The target is a helix-turn-helix transcriptional regulator from Nevskiales: MRRPAKKLRELLGVNVRRLRQEKRLTQEELCARAGMGQSYLSQLESGAKSVSIDVLDKLARALGVTPDQLLRK

The starting design is an 87-residue minibinder: SSVKEEALALFFKKKAKLDAEAKEKRKGLGEKGKKIYELMQAAYVIAYVKVLLALRAGKSKKEVFNLIKKEFREIADIIDEAIAEAQ

The site centres on a hydrophobic patch formed by target Leu8, Val51, Ile53, Leu56, Pro67 and Leu71, bordered by acidic Asp57 and Asp68 and by basic Arg2 and Arg3 in the N-terminal loop. The binder lays helix 2 across this patch, while helix 1 meets target Ile53 and helix 3 reaches target Arg2. All structures here are computed, and every statement about binding comes from a prediction of the interface, not a measurement. Each design is built on, and compared with, the best so far, called the incumbent.

## Design 1: Arg56Glu

Arg56Glu is predicted to leave binding about unchanged. In helix 2, binder Arg56 forms a hydrogen bond to target Thr66 and a salt bridge to target Asp68. Glutamate loses both and sets a negative charge beside the aspartate. That even a charge reversal is tolerated suggests these polar contacts contribute little. The starting design remains the incumbent.

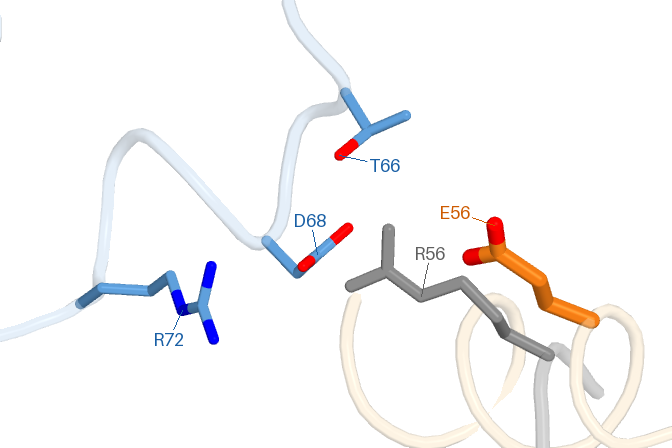
Arg56Glu beside target Thr66, Asp68 and Arg72, with the old side chain gray, the new one orange and target residues blue. Dashes in these pictures mark polar contacts in a single prediction; the text follows the consensus of the predictions, so the two can differ.

## Design 2: Tyr48Leu

Tyr48Leu is predicted to impair binding severely. From helix 2, the tyrosine lies against target Ile53, Leu56, Asp57 and Pro67 and forms a hydrogen bond to Asp57. Leucine is shorter and has no hydroxyl, so it probably gives up both packing and a polar anchor. The variant cannot be placed reliably on the target and is dropped.

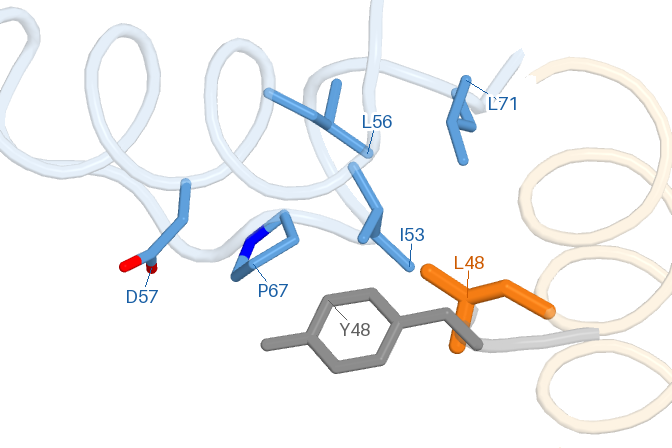
Tyr48Leu with target Ile53, Leu56, Asp57, Pro67 and Leu71.

## Design 3: Phe11Leu+Ile46Val+Tyr48Phe

For Phe11Leu+Ile46Val+Tyr48Phe, the predicted effect is strongly negative. In the incumbent, binder Phe11 rests on target Ile53, and binder Ile46 on target Arg3 and Leu8. Both side chains shrink, while Tyr48Phe keeps the ring but removes the hydroxyl that bonds to target Asp57. No dependable complex emerges, and the loss cannot be assigned to one substitution. None is kept.

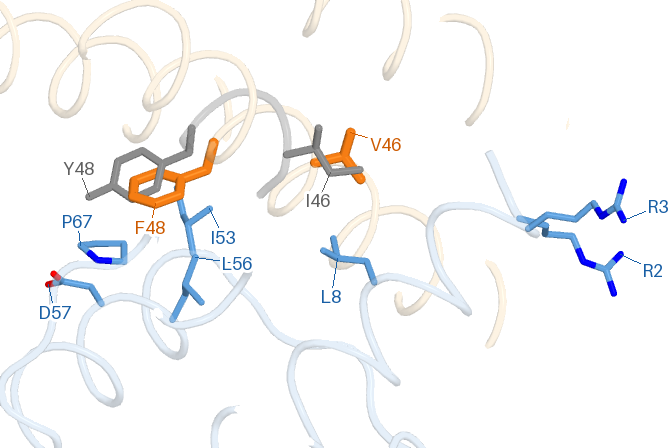
Tyr48Phe and Ile46Val with target Arg2, Arg3, Leu8, Ile53, Leu56, Asp57 and Pro67.

## Design 4: Phe12Trp+Ile46Glu+Arg56Lys

Phe12Trp+Ile46Glu+Arg56Lys is predicted to improve binding. In helix 1, binder Trp12 takes over the phenylalanine's contact with target Ile53. Binder Glu46 still lies against target Arg3 and Leu8, but also reaches Arg2 and engages Arg3 through a salt bridge and a hydrogen bond to its backbone. Binder Lys56 loses the arginine's bonds in this model and sits near the like charge of target Arg72.

Matching an acid to the basic loop is a plausible source of the gain, although the three substitutions are not separated. All are carried forward in the new incumbent.

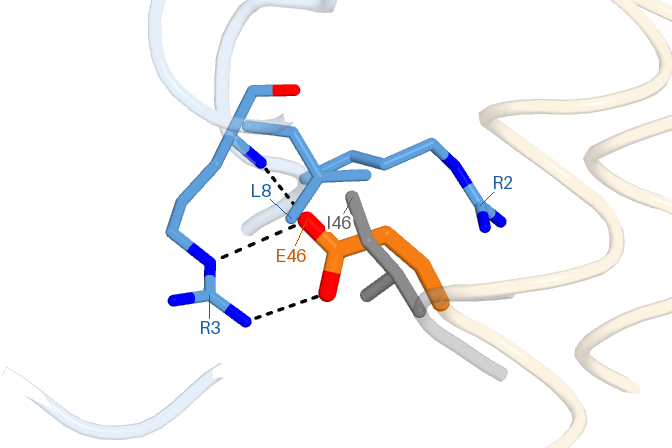
Ile46Glu with target Arg2, Arg3 and Leu8.

## Design 5: Phe11Glu

A large negative effect is predicted for Phe11Glu. The ring in helix 1 covers target Ile53, whereas the glutamate makes no consistent target contact. Binder Lys15 and Tyr44 also lose touch with Ile53, and new contacts elsewhere, including a salt bridge from binder Lys13 to target Asp54, do not compensate. The likely cause is disruption of the nonpolar cluster around the isoleucine. Phe11 is retained.

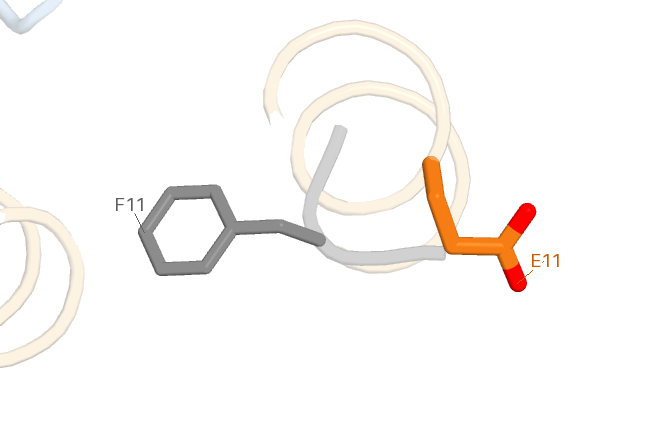
Phe11Glu, with the old binder laid onto the new pose and no target residue close enough to draw.

## Design 6: Phe11Tyr+Val49Pro+Glu74Trp

Phe11Tyr+Val49Pro+Glu74Trp is predicted to impair binding greatly. Binder Val49 ordinarily contacts target Asp68 and Leu71, and proline, lacking a backbone amide hydrogen, could distort helix 2 there. The other substitutions add a hydroxyl to the ring on target Ile53 and remove a salt bridge from helix 3 to target Arg2. The binder's placement is too uncertain to show which matters most, and the incumbent stands.

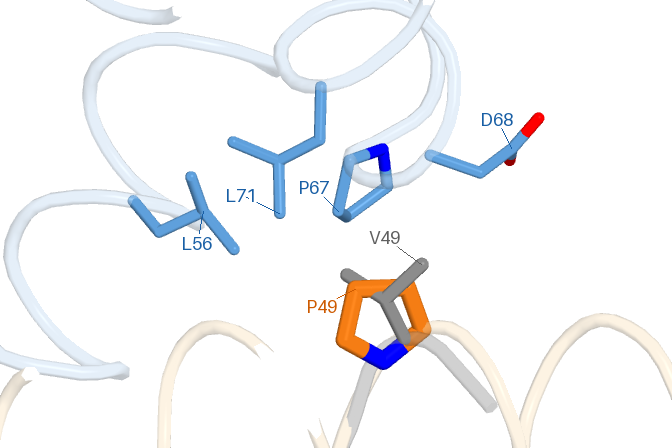
Val49Pro, with the variant laid onto the earlier design's pose, near target Leu56, Pro67, Asp68 and Leu71.

## Design 7: Phe11Met+Val45Tyr+Lys50Val

The predicted effect of Phe11Met+Val45Tyr+Lys50Val is sharply negative. Binder Val45 sits against target Val51, Ser52 and Ile53, where a tyrosine may be too bulky. Methionine removes an aromatic ring from target Ile53. Lys50Val eliminates a positive charge near target Arg2, but any benefit is hidden in this combination. The design yields no trustworthy binding mode and is set aside.

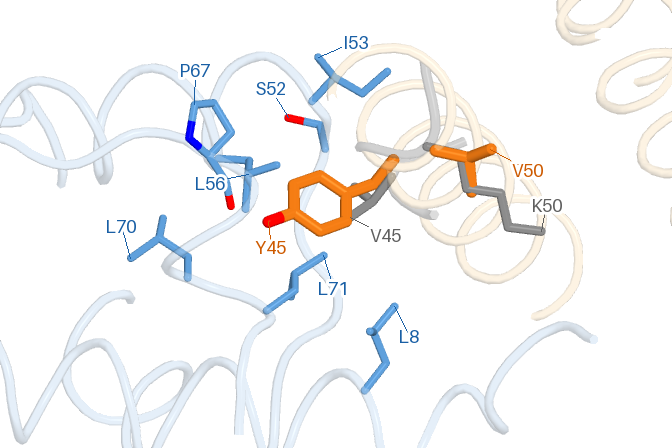
Val45Tyr and Lys50Val, with the variant laid onto the earlier design's pose, near target Leu8, Ser52, Ile53, Leu56, Pro67, Leu70 and Leu71.

## Design 8: Glu38Ala

Glu38Ala has an essentially neutral predicted effect. Both glutamate and alanine at this helix 2 position only graze target Ser50, so there appears to be little to lose by shortening the side chain. The incumbent is unchanged.

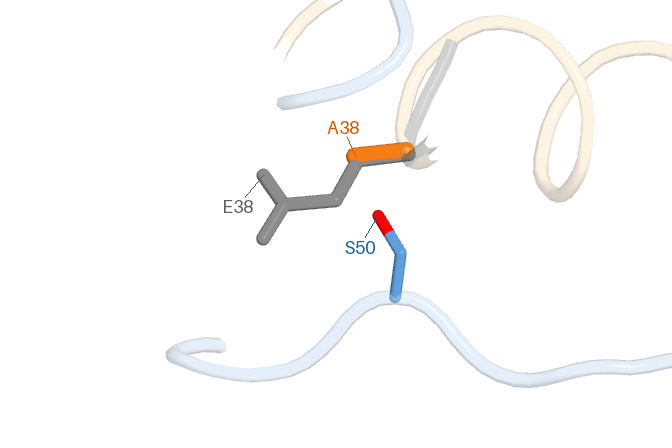
Glu38Ala beside target Ser50.

## Design 9: Ala42Met

Ala42Met is predicted to improve binding. From helix 2, alanine reaches only target Ala5, while methionine extends to Leu8, Arg9 and Ser50 as well. Its long, flexible, nonpolar side chain probably fills space that was left open between the target's helix and loop. Nearby, binder Val45 gains contact with target Leu56, and binder Glu46 trades some packing on target Arg3 for a salt bridge to Arg2. This design becomes the incumbent.

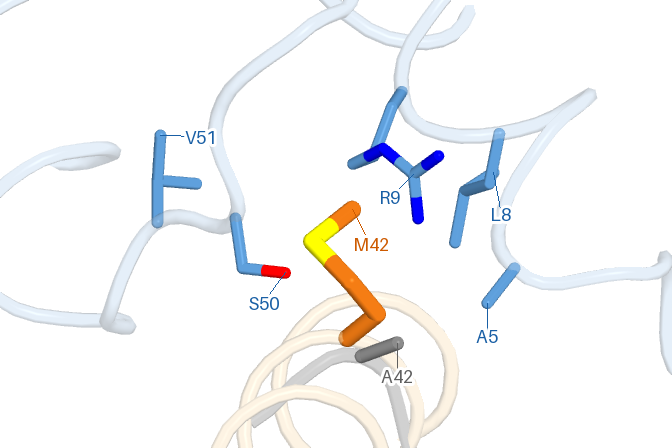
Ala42Met with target Ala5, Leu8, Arg9, Ser50 and Val51.

## Design 10: Trp12His+Val45Trp+Val49Thr

Trp12His+Val45Trp+Val49Thr is predicted to impair binding heavily. Histidine offers target Ile53 a smaller, more polar ring, and threonine puts a hydroxyl where binder Val49 meets target Leu71. Tryptophan must fit where binder Val45 already touches target Val51, Ser52, Ile53 and Leu56. Crowding there would agree with Design 7, but both designs carry other substitutions and neither gives a reliable complex. The incumbent holds.

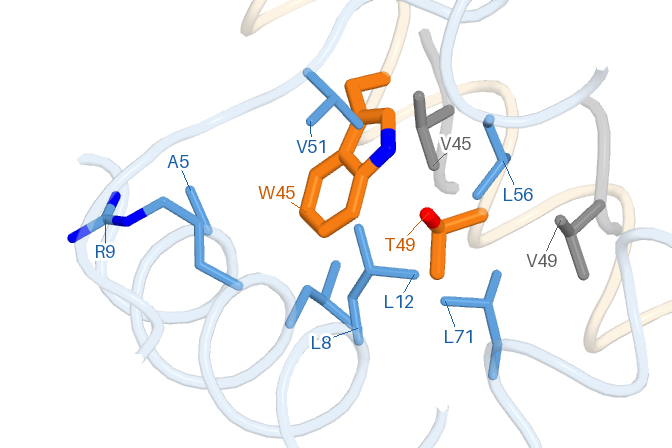
Val45Trp and Val49Thr with target Ala5, Leu8, Arg9, Leu12, Val51, Leu56 and Leu71.

## Design 11: Ala43Gly

No appreciable change in binding is predicted for Ala43Gly. This helix 2 residue bonds to target Arg2 through its backbone, which glycine does equally well in the model. The methyl group seems dispensable, but its removal brings no gain and is not adopted.

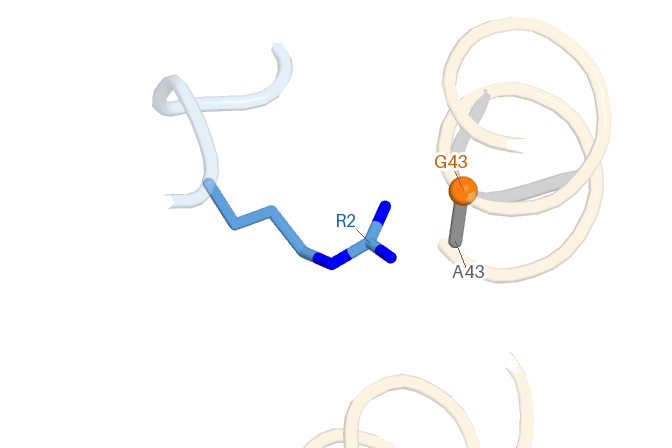
Ala43Gly beside target Arg2.

## Design 12: Glu38Val+Glu46Ser+Lys56Val

With Glu38Val+Glu46Ser+Lys56Val, the predicted effect is large and negative. Serine gives up the salt bridges of binder Glu46 to target Arg2 and Arg3 and the bond to the Arg3 backbone, and merely brushes target Leu8. Binder Ala43 and Glu71 also release Arg2. Binder Val38 stays marginal at target Ser50, and binder Val56 lacks the salt bridge to target Asp68 that lysine makes in the current incumbent.

Because positions 38 and 56 tolerate other substitutions, Glu46Ser is the likeliest cause, though it is not tested alone. All three are discarded.

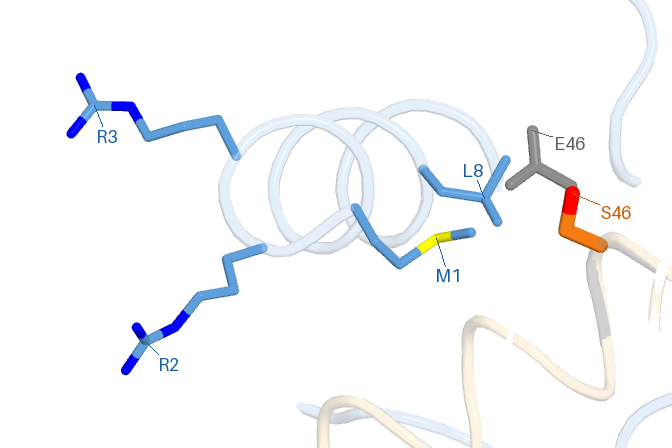
Glu46Ser with target Met1, Arg2, Arg3 and Leu8.

## Design 13: Leu53Val

Leu53Val leaves predicted binding much as it is. Leucine and valine at this helix 2 position both rest against target Asp68, so the extra carbon apparently adds little against a charged neighbour. The binder keeps its leucine.

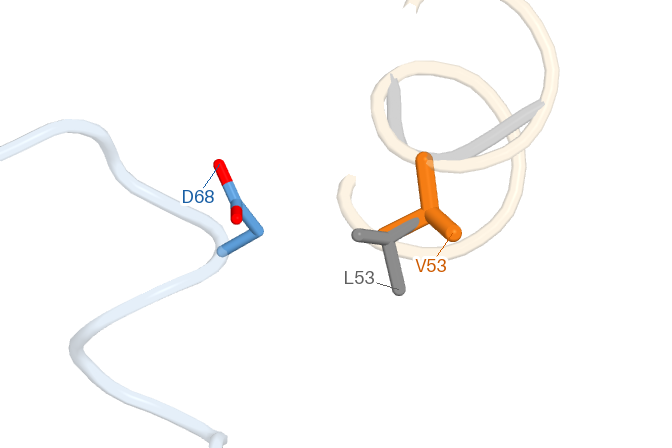
Leu53Val beside target Asp68.

## Design 14: Gln41His

The predicted effect of Gln41His is negligible. In helix 2, glutamine only skims target Val51 and Ser52, whereas the histidine ring settles against both. The closer contact brings no evident advantage, for reasons the contacts do not reveal. The substitution is not carried forward.

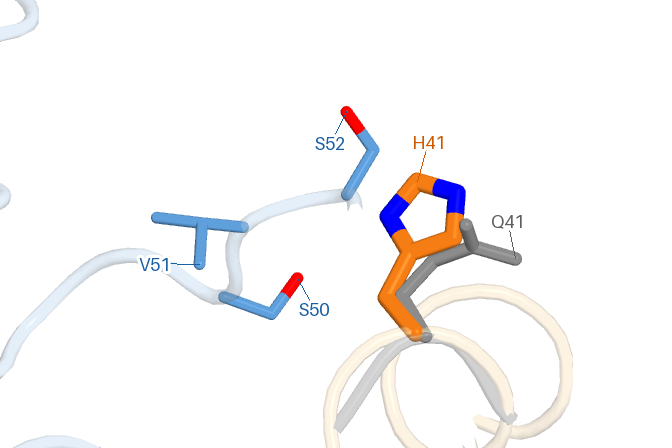
Gln41His with target Ser50, Val51 and Ser52.

## Design 15: Met42Val+Val45Thr+Glu71Gln

Met42Val+Val45Thr+Glu71Gln is predicted to impair binding substantially. Binder Val42 keeps target Ala5 and Leu8 but cannot reach Arg9 or Ser50. Binder Thr45 touches target Val51 and bonds to its backbone, yet loses Ser52, Ile53 and Leu56. Binder Gln71, in helix 3, no longer holds target Arg2, and neither do binder Ala43 and Glu46. The new hydrogen bond appears to be a poor exchange for so much lost contact, and the incumbent remains.

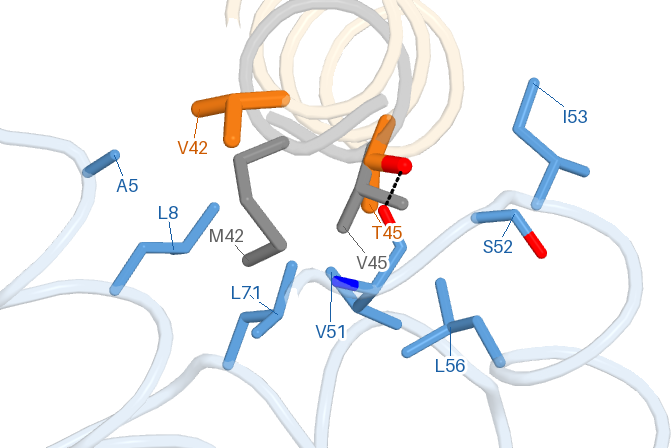
Val45Thr and Met42Val with target Ala5, Leu8, Val51, Ser52, Ile53, Leu56 and Leu71.

## Design 16: Glu71Gln

On its own, Glu71Gln is predicted to have little effect on binding. The salt bridge to target Arg2 becomes a hydrogen bond, which seems sufficient, perhaps because binder Glu46 and Glu74 also serve that arginine. This points to the substitutions at binder positions 42 and 45, singly or together, as the main problem in Design 15. The glutamate stays.

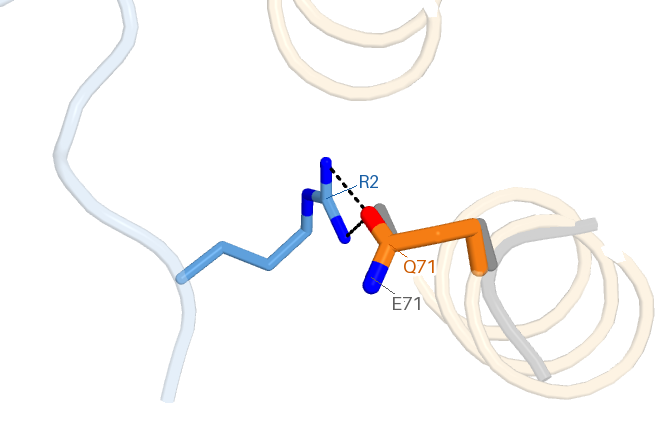
Glu71Gln beside target Arg2.

## Design 17: Tyr44Trp

Binding is predicted to stay roughly level with Tyr44Trp. Either ring lies against target Ile53 from helix 2. Binder Gln41 gains contacts with target Ser50 and Val51, while binder Val45 loses target Ser52. The position appears to accept either aromatic residue, and the incumbent keeps tyrosine.

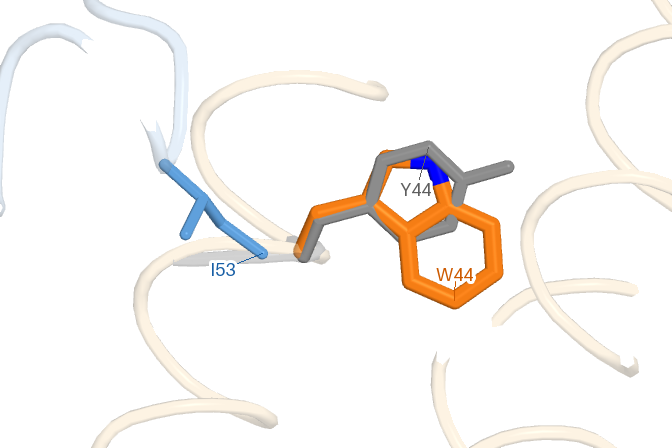
Tyr44Trp beside target Ile53.

## Design 18: Glu46Phe+Tyr48Met+Ile75Val

Glu46Phe+Tyr48Met+Ile75Val has a strongly negative predicted effect. Phenylalanine cannot form the salt bridges to target Arg2 and Arg3, and methionine lacks both the ring that covers the hydrophobic patch and the hydroxyl that bonds to target Asp57. Binder Ile75, in helix 3, has only a glancing contact with target Arg2, so the first two substitutions are the more probable causes. No credible pose is available to check this, and the design is not kept.

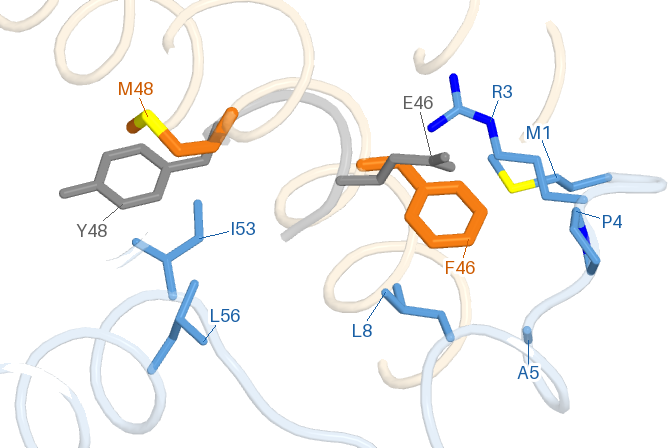
Glu46Phe and Tyr48Met with target Met1, Arg3, Pro4, Ala5, Leu8, Ile53 and Leu56.

## Final design and target preferences

The best design overall is Design 9, which carries Phe12Trp+Ala42Met+Ile46Glu+Arg56Lys: SSVKEEALALFWKKKAKLDAEAKEKRKGLGEKGKKIYELMQMAYVEAYVKVLLALKAGKSKKEVFNLIKKEFREIADIIDEAIAEAQ

Its interface is modelled with confidence, and it is predicted to bind far better than the starting design.

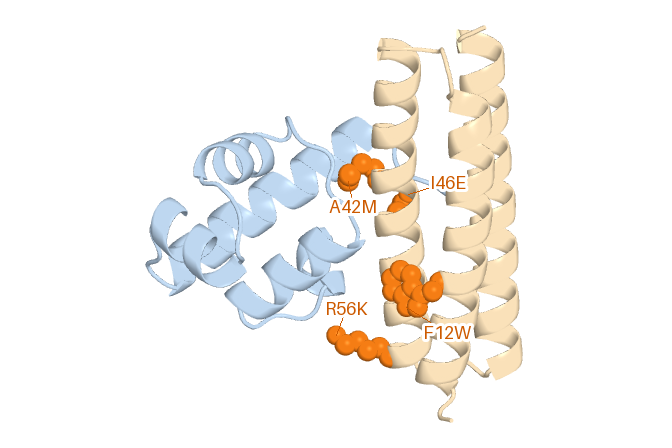
The final complex, with the target pale blue, the binder pale orange and the side chains that differ from the start shown as orange spheres.

The predictions favor a helix that covers the target's hydrophobic patch with well-fitted side chains. Tyrosine at binder position 48 combines packing with a hydrogen bond to target Asp57, and every design replacing it fares far worse. Methionine at binder position 42, reaching target Leu8 and Arg9, is the only substitution predicted to help on its own. Compact valines suit binder positions 45 and 49, while aromatic residues at binder positions 11, 12 and 44 surround target Ile53.

At the basic loop, the predictions favor glutamate at binder position 46 to pair with target Arg2 and Arg3, although that evidence comes from combined substitutions. Binder positions 38, 41, 43, 44, 53, 56 and 71 each tolerate the single substitution tried. The clearest things to avoid are an acid at binder position 11 and a smaller aliphatic residue at 48. Less directly, the predictions also argue against bulky or polar residues at binder position 45, proline within helix 2, and loss of the acid at 46.